Side-chain replacements in a minibinder against an ester cyclase

The binder covers a surface of a gammaproteobacterial ester cyclase made up of several β-strands, an adjoining helix and nearby loops. Much of this surface is hydrophobic, with charged side chains scattered across it. All structures and binding effects described here are computed, and none has been tested by experiment.

Target sequence: FHNVLHPGLSALQVEVLDQVAEDDKVTTRKRITGCHCGALLGIPATGRAVSIDVIDIVRVRDGQYVEHWGINSLPSLLAALRSD

Starting binder sequence: SNYYMVARREGDSIILEFYDDDRLIRAIEIPVSELKEDNAFNRLVSEVERIDEYLDEEPKEYYKSFLLIFLIEINYDILSGSGVSRAILRFLQ

Computed backbone of the complex, before any changes:
């Protein structure tokens, strides 16, 4: 993943771990990994390897995403990085 | 409170809805074409920072986190070429 967003995370990789579908919905479990090598939402770089877990549900209509619901562990990661 | 974000597509736009439990706090509309632009995150973060329903910063940090992950995922799907579509085809076969 390029740093187009400039989010303070470098060397981003996205791995799909599970995916299930029913009706017009697809649930995906993803893992995003990277380096906290820039400022991330106000937290100065720590240089640490980081991991973020994501679960989302999307509704697909005519081959396009039309709705997205999701939760992720980024808020928990941010809290841990501050405690360092 | 459980904070979350829902993204809905309406025509050529995405509506980002920010929730506190079952209550909609704010909805932000952005054209789909603008989500690919380099400044999309910063513009959307500015909208989140204008949410004044909260006395502290913690709820907005959740909203900004959801926004960042959503934008990363969109870029992943764009770069991978319909990653969800491939997975759907695999399960349907």
């Amino acid at each position: 993943f390029h740093n187009v967003l400039h989010p303070g995370l470098s060397a981003l990789q996205v791995e799909v771990l599970d995916q299930v579908a029913e009706d017009d919905k697809v649930t995906t479990r993803k893992r995003i990994t990277g380096c906290h090598c820039g400022a991330l939402l106000g937290i100065p770089a720590t240089g640490r390897a980081v991991s973020i877990d994501v679960i989302d549900i999307v509704r697909v209509r005519d081959g396009q995403y039309v709705e997205h619901w999701g939760i992720n562990s980024l808020p928990s990661l941010l809290a841990a990085l501050r405690s360092d | 409170s459980n904070y979350y974000m829902v993204a809905r597509r309406e025509g050529d736009s995405i509506i980002l809805e920010f929730y506190d439990d079952d209550r909609l706090i704010r909805a932000i509309e952005i054209p789909v074409s603008e989500l690919k632009e380099d400044n999309a995150f910063n513009r959307l973060v500015s909208e989140v920072e204008r949410i004044d329903e909260y006395l502290d910063e913690e709820p907005k940090e959740y909203y900004k986190s959801f926004l960042l992950i959503f934008l990363i995922e969109i870029n992943y799907d764009i770069l991978s070429g319909s990653g969800v579509s491939r997975a759907i085809l695999r399960f349907l076969q």

The 93-residue binder lays its first strand alongside a target strand and presses its third helix against the neighboring surface. Each step makes replacements in the binder and is compared with the template, the best design up to that point.

Step 1. With p.Asn42Glu and p.Ile88Leu together, computed binding is essentially unchanged. Binder position 42, in the second helix, has no lasting target contact with either side chain. In the fourth helix, Leu88 loses the contact that isoleucine makes with target Val26, while binder Phe41 and Tyr76 pick up target His6 and Phe1. These shifts may offset one another, and the template stays.

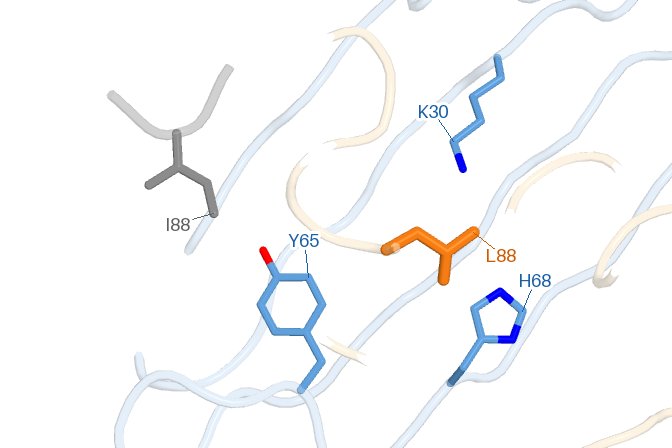
Position 88 in p.Ile88Leu, with the old binder overlaid on the new pose, shows the old side chain in gray, the new one in orange and target Lys30, Tyr65 and His68 in blue. Only one of the repeated predictions is pictured each time, with dashes for its possible hydrogen bonds; the text counts only contacts that most of the models share.

Step 2. The p.Leu68Asn variant is expected to be a much weaker binder. In the template, Leu68 of the third helix rests against target Pro7 and Leu74. Asparagine yields no reliable model of the complex, plausibly because a polar amide suits these nonpolar neighbors poorly. Leucine is retained.

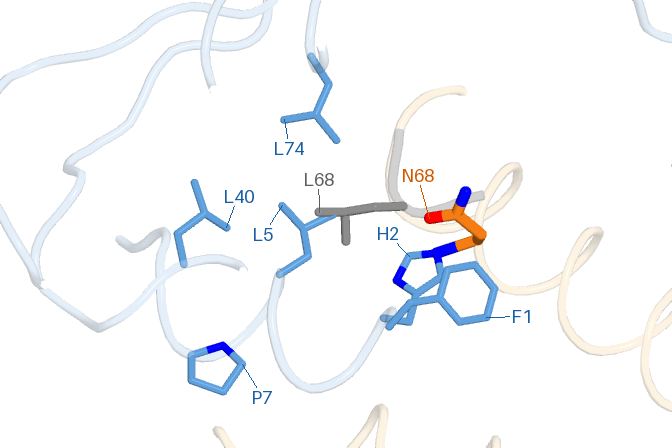
The p.Leu68Asn site is shown with target Leu5, Pro7, Leu40 and Leu74.

Step 3. On its own, p.Ile88Leu leaves computed binding about level. Leucine here touches target Val26 just as isoleucine does, suggesting that either hydrophobic isomer can serve. The template keeps Ile88.

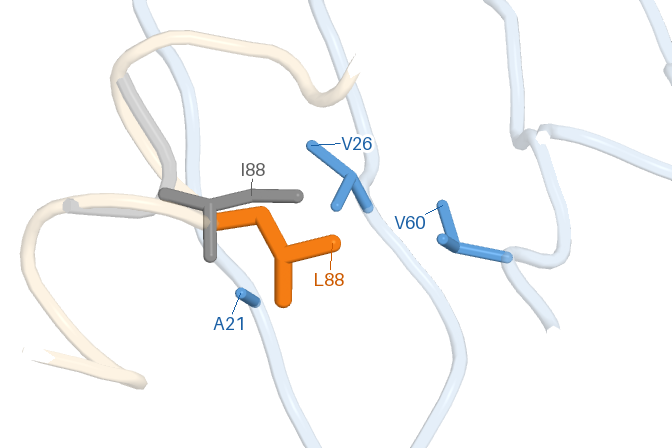
Target Ala21, Val26 and Val60 are drawn around p.Ile88Leu.

Step 4. Replacement p.Arg9Tyr makes no appreciable difference to predicted binding. Binder Arg9, in the first strand, lies against target Val66 and shares a backbone hydrogen bond with it. Tyrosine keeps both interactions and also reaches target Tyr65 and Glu67. The broader contact brings no evident benefit, and it is not adopted.

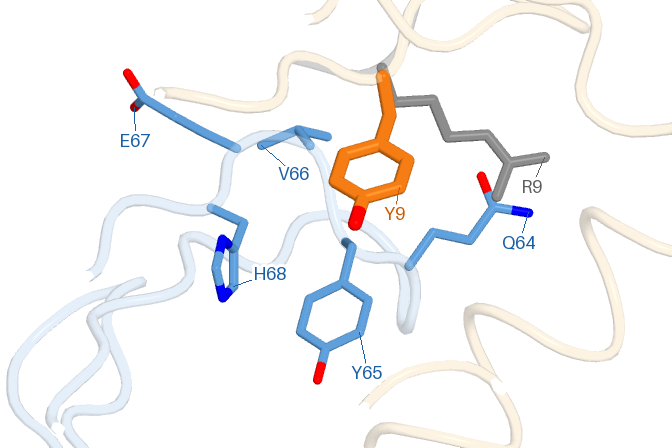
The p.Arg9Tyr site appears beside target Tyr65, Val66 and Glu67.

Step 5. When p.Ser65Pro is combined with p.Asn75His, computed binding goes down sharply. Both sites lie in the third helix, where Ser65 meets target Leu74 and Pro75, and Asn75 meets target Phe1. The variant cannot be placed on the target with confidence. Proline lacks the backbone NH that a helix needs and is a likely culprit, but the two effects are not separated. Neither replacement is kept.

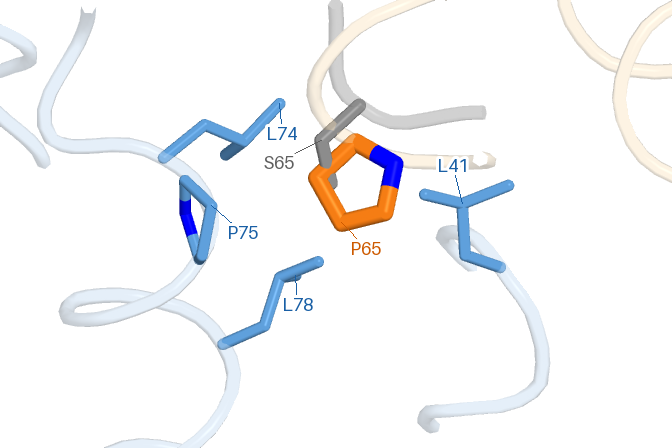
Target Leu41, Leu74, Pro75 and Leu78 accompany p.Ser65Pro.

Step 6. The pair p.Phe70Ala and p.Glu73Lys is expected to give a far weaker binder. In the template's third helix, Phe70 leans on target His68, while Glu73 hydrogen-bonds to that histidine and forms a salt bridge with target Lys30, despite lying near target Asp56. No dependable complex emerges for the variant. Losing the ring, facing Lys30 with another positive charge, or both could be responsible. The template stands.

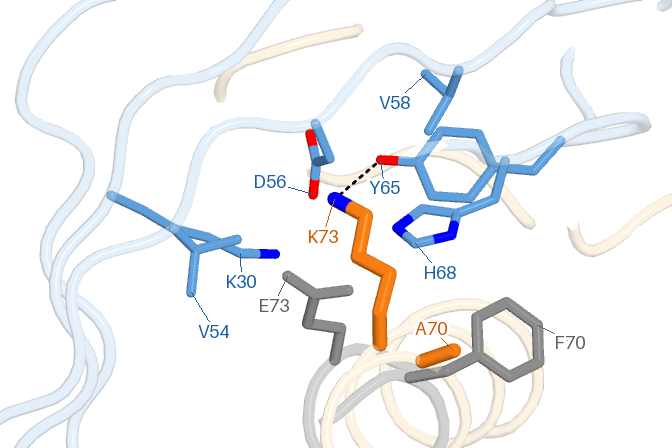
Replacements p.Phe70Ala and p.Glu73Lys are shown with target Lys30, Asp56 and His68.

Step 7. With p.Leu68Gln, computed binding goes down steeply. The model gives no trustworthy arrangement to succeed leucine's contacts with target Pro7 and Leu74. Glutamine is longer than asparagine yet fares similarly, which points to polarity more than reach as the problem. Leu68 remains.

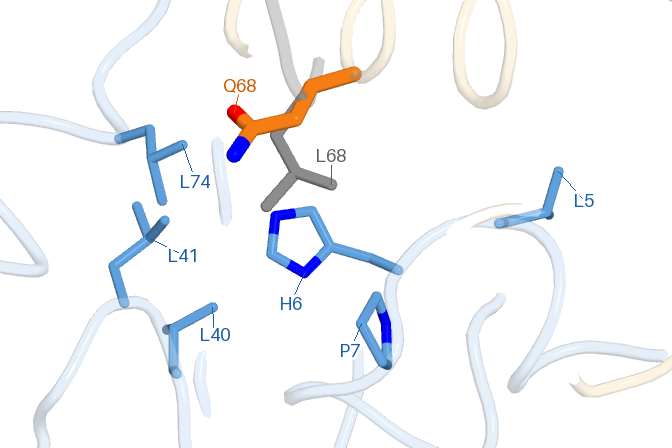
The p.Leu68Gln site is drawn with target His6, Pro7, Leu41 and Leu74.

Step 8. A variant carrying p.Glu61Ser and p.Ser65Phe is expected to be a much weaker binder. Shortening Glu61, in the third helix, removes its contact with target Leu78 and its salt bridge to target Arg82. Phe65 keeps serine's partners, target Leu74 and Pro75, and adds Leu41 and Leu78. Elsewhere, binder Ile72 gains target Ile32, but binder Arg8 loses its salt bridge to target Glu67. The extra hydrophobic contact apparently cannot repay the lost charge pairs, or the ring may crowd the site. Both replacements are discarded.

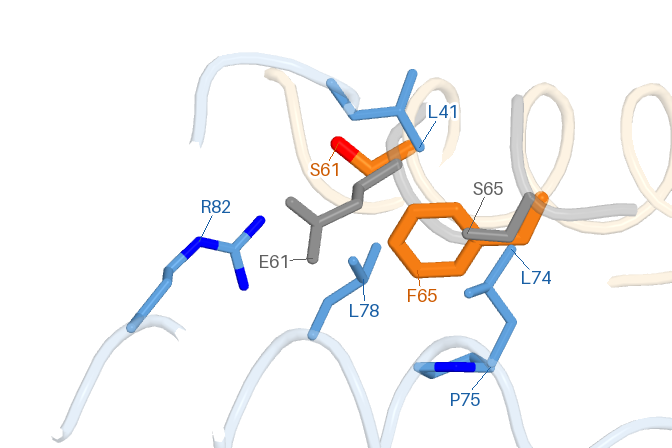
Target Leu74, Pro75, Leu78 and Arg82 are shown near p.Glu61Ser and p.Ser65Phe.

Step 9. Combining p.Asp77Met with p.Ala87Ile makes computed binding go down greatly. Binder Asp77, in the third helix, has no persistent target contact in this template, and Ala87, in the fourth, only grazes target Gln19. The variant has no convincing bound model, and these sparse contacts do not explain why. The pair is dropped.

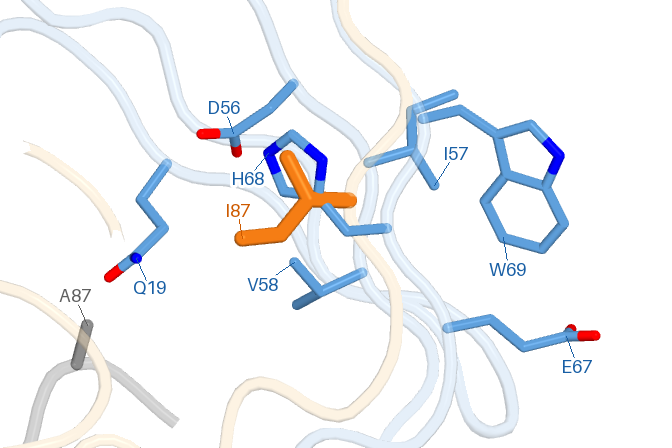
The p.Ala87Ile site, overlaid on the template's pose, is shown with target Gln19, Asp56, Val58 and His68.

Step 10. Replacement p.Ile69Met is expected to make a weaker binder. From the third helix, Ile69 nestles among target Ile32, Ile52, Val54, Asn72 and Leu74. Methionine keeps these partners except Val54, and binder Glu61 slips away from target Leu78. A compact, branched side chain probably fits this largely hydrophobic patch better than a flexible, linear one. Isoleucine stays.

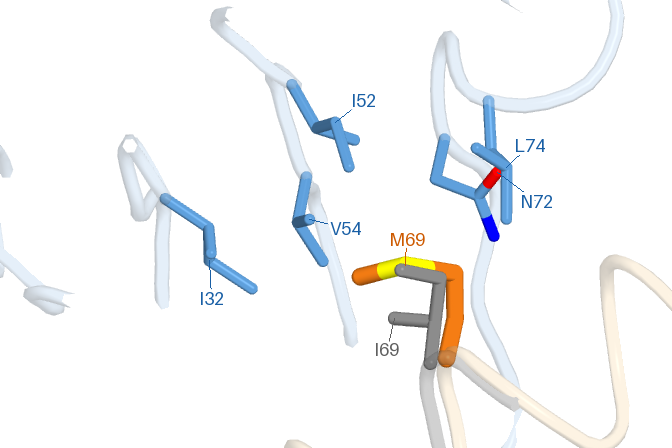
Target Ile32, Ile52, Val54, Asn72 and Leu74 surround p.Ile69Met.

Step 11. With p.Asn42Glu and p.Phe66Gln, computed binding goes up. Binder position 42 again makes no lasting contact. In the third helix, Phe66 merely brushes target Asn72, whereas Gln66 hydrogen-bonds to the backbone of target Gly70. An amide may suit this polar spot better than a poorly engaged ring, although neither replacement is tested alone. Both enter the new template.

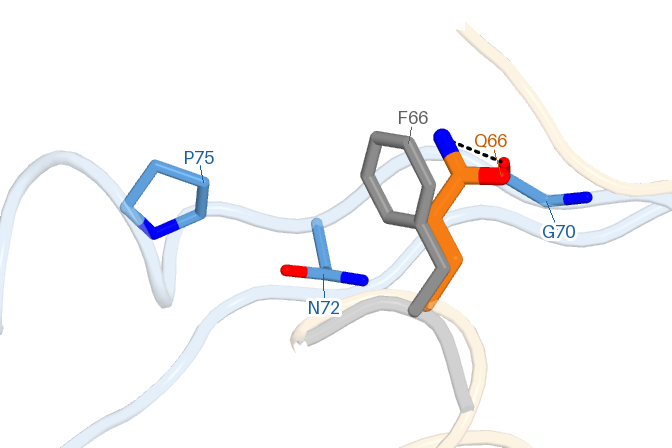
The p.Phe66Gln site appears with target Gly70, Asn72 and Pro75.

Step 12. After p.Glu57Asp, predicted binding holds roughly steady. This third-helix position keeps its negative charge and engages the target with neither side chain. Binder Phe41 gains a contact with target His6, to no clear effect, and the template keeps Glu57.

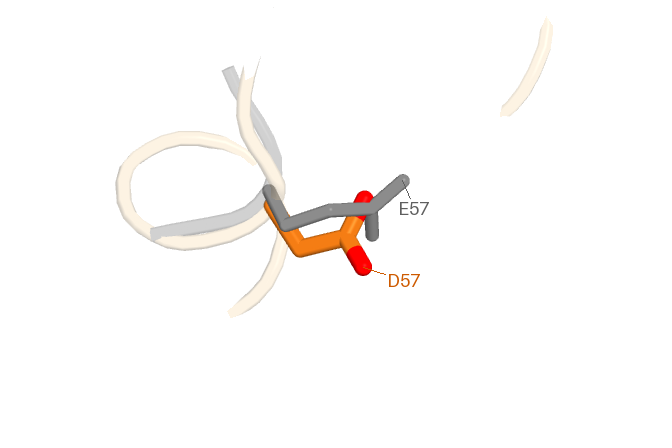
The p.Glu57Asp site is shown with no target residue close enough to draw.

Step 13. The p.Arg9Trp variant is expected to be a stronger binder. Tryptophan preserves arginine's backbone hydrogen bond to target Val66 and extends the packing from Val66 alone to target Tyr65, Glu67 and His68 as well. Binder Val6 takes over from Arg8 in packing against target Glu67, binder Asp77 forms a salt bridge with target Lys30, and Ile88 gains contact with target Val26. Tyrosine, tried on the earlier template, does not reach His68, so the larger indole ring may make the difference. Trp9 joins the template.

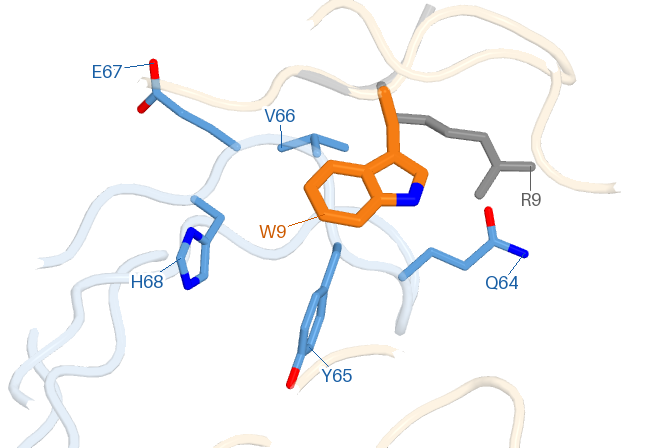
Target Tyr65, Val66, Glu67 and His68 lie alongside p.Arg9Trp.

Step 14. Computed binding scarcely moves with p.Val84Gly. In the current template this binder loop residue has no stable target contact, and glycine only skims target Tyr65. Binder Ile78 and Leu79 gain target Val14 and Tyr65, respectively, while binder Tyr76 shifts from Val14 to Leu12 and Asp77 loses its salt bridge. The changes seem to balance, and valine is kept.

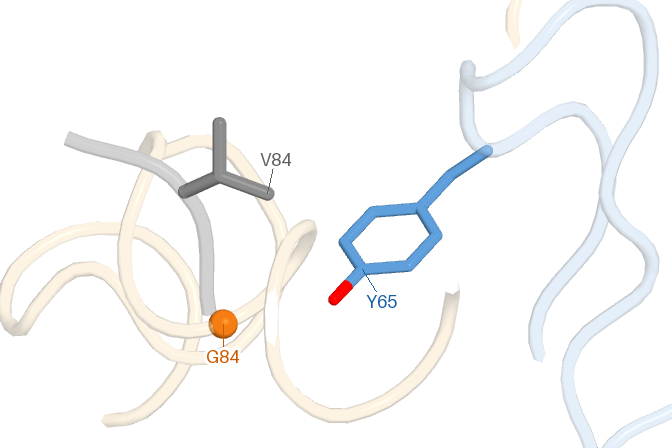
The p.Val84Gly site, with the old binder overlaid on the new pose, is shown beside target Tyr65.

Step 15. Replacement p.Gln66Val is expected to bind about as well as the template. Binder Gln66 now only brushes target Gly70 and Asn72, and valine does likewise. Binder Ile78 and Leu79 gain contacts around target Val14 and Tyr65, while Val6 loses target Trp69 and Asp77 loses its salt bridge. Because valine's side chain cannot hydrogen-bond, the bond seen in step 11 appears dispensable. Being smaller than phenylalanine may matter more. Gln66 stays.

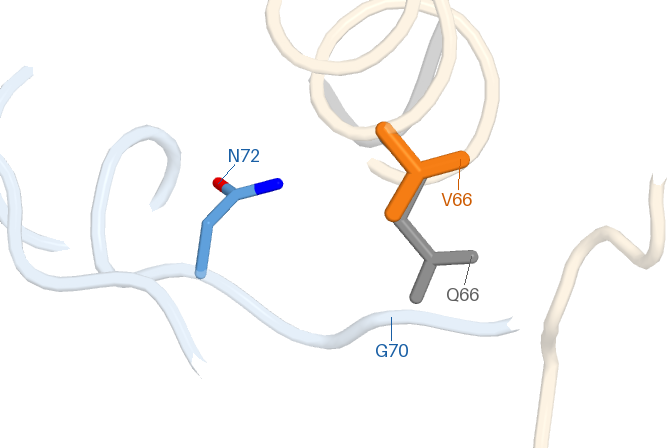
Target Gly70 and Asn72 are drawn next to p.Gln66Val.

Step 16. With p.Tyr76Phe, computed binding is much the same. Either ring, projecting from the third helix, contacts target Phe1 and Val14, so the hydroxyl seems to contribute little. Binder Leu89 also picks up target Gly63. The template is left as it is.

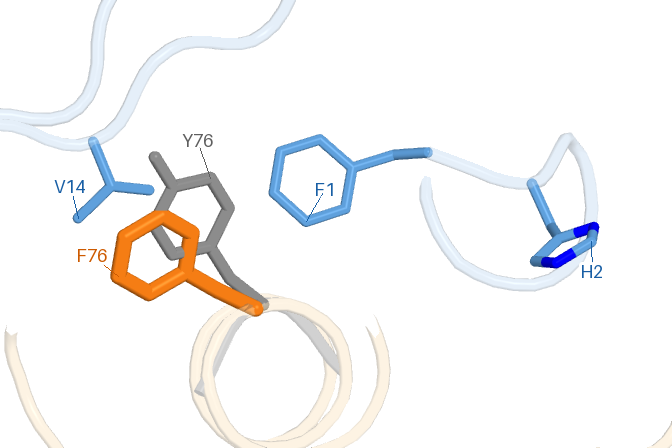
The p.Tyr76Phe site is shown with target Phe1, His2 and Val14.

The best design overall is the template from step 13, carrying p.Arg9Trp, p.Asn42Glu and p.Phe66Gln. Its interface is modeled with confidence, and it is expected to be a stronger binder than the starting design.

Final binder sequence: SNYYMVARWEGDSIILEFYDDDRLIRAIEIPVSELKEDNAFERLVSEVERIDEYLDEEPKEYYKSQLLIFLIEINYDILSGSGVSRAILRFLQ

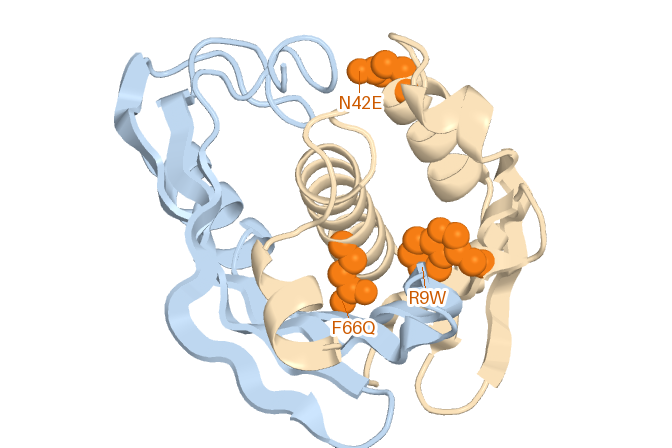
The final complex shows the target in pale blue, the binder in pale orange and the side chains that differ from the start as orange spheres.

For this target, the predictions favor a hydrophobic center on the binder's third helix: leucine at 68 against target Leu74, and branched isoleucine at 69 against target Ile32, Ile52 and Val54. Along the binder's first strand, they favor tryptophan at 9, with backbone pairing to target Val66 and His68. Around these, the modeled interface pairs binder Glu61 with target Arg82, binder Glu73 and Asp77 with target Lys30, and binder Arg8 with target Glu67. Binder Ser65 and Phe70 are also best kept, although the evidence at 61, 65, 70, 73 and 77 comes only from paired replacements.

The models accept glutamine or valine at binder position 66, either aromatic ring tried at 76, leucine or isoleucine at 88, and the substitutions tried at 57 and 84. They argue against polar amides at 68 and methionine at 69 and, less directly, against proline or a bulky ring at 65 and removal of the acidic side chains that face the target's Lys30 and Arg82.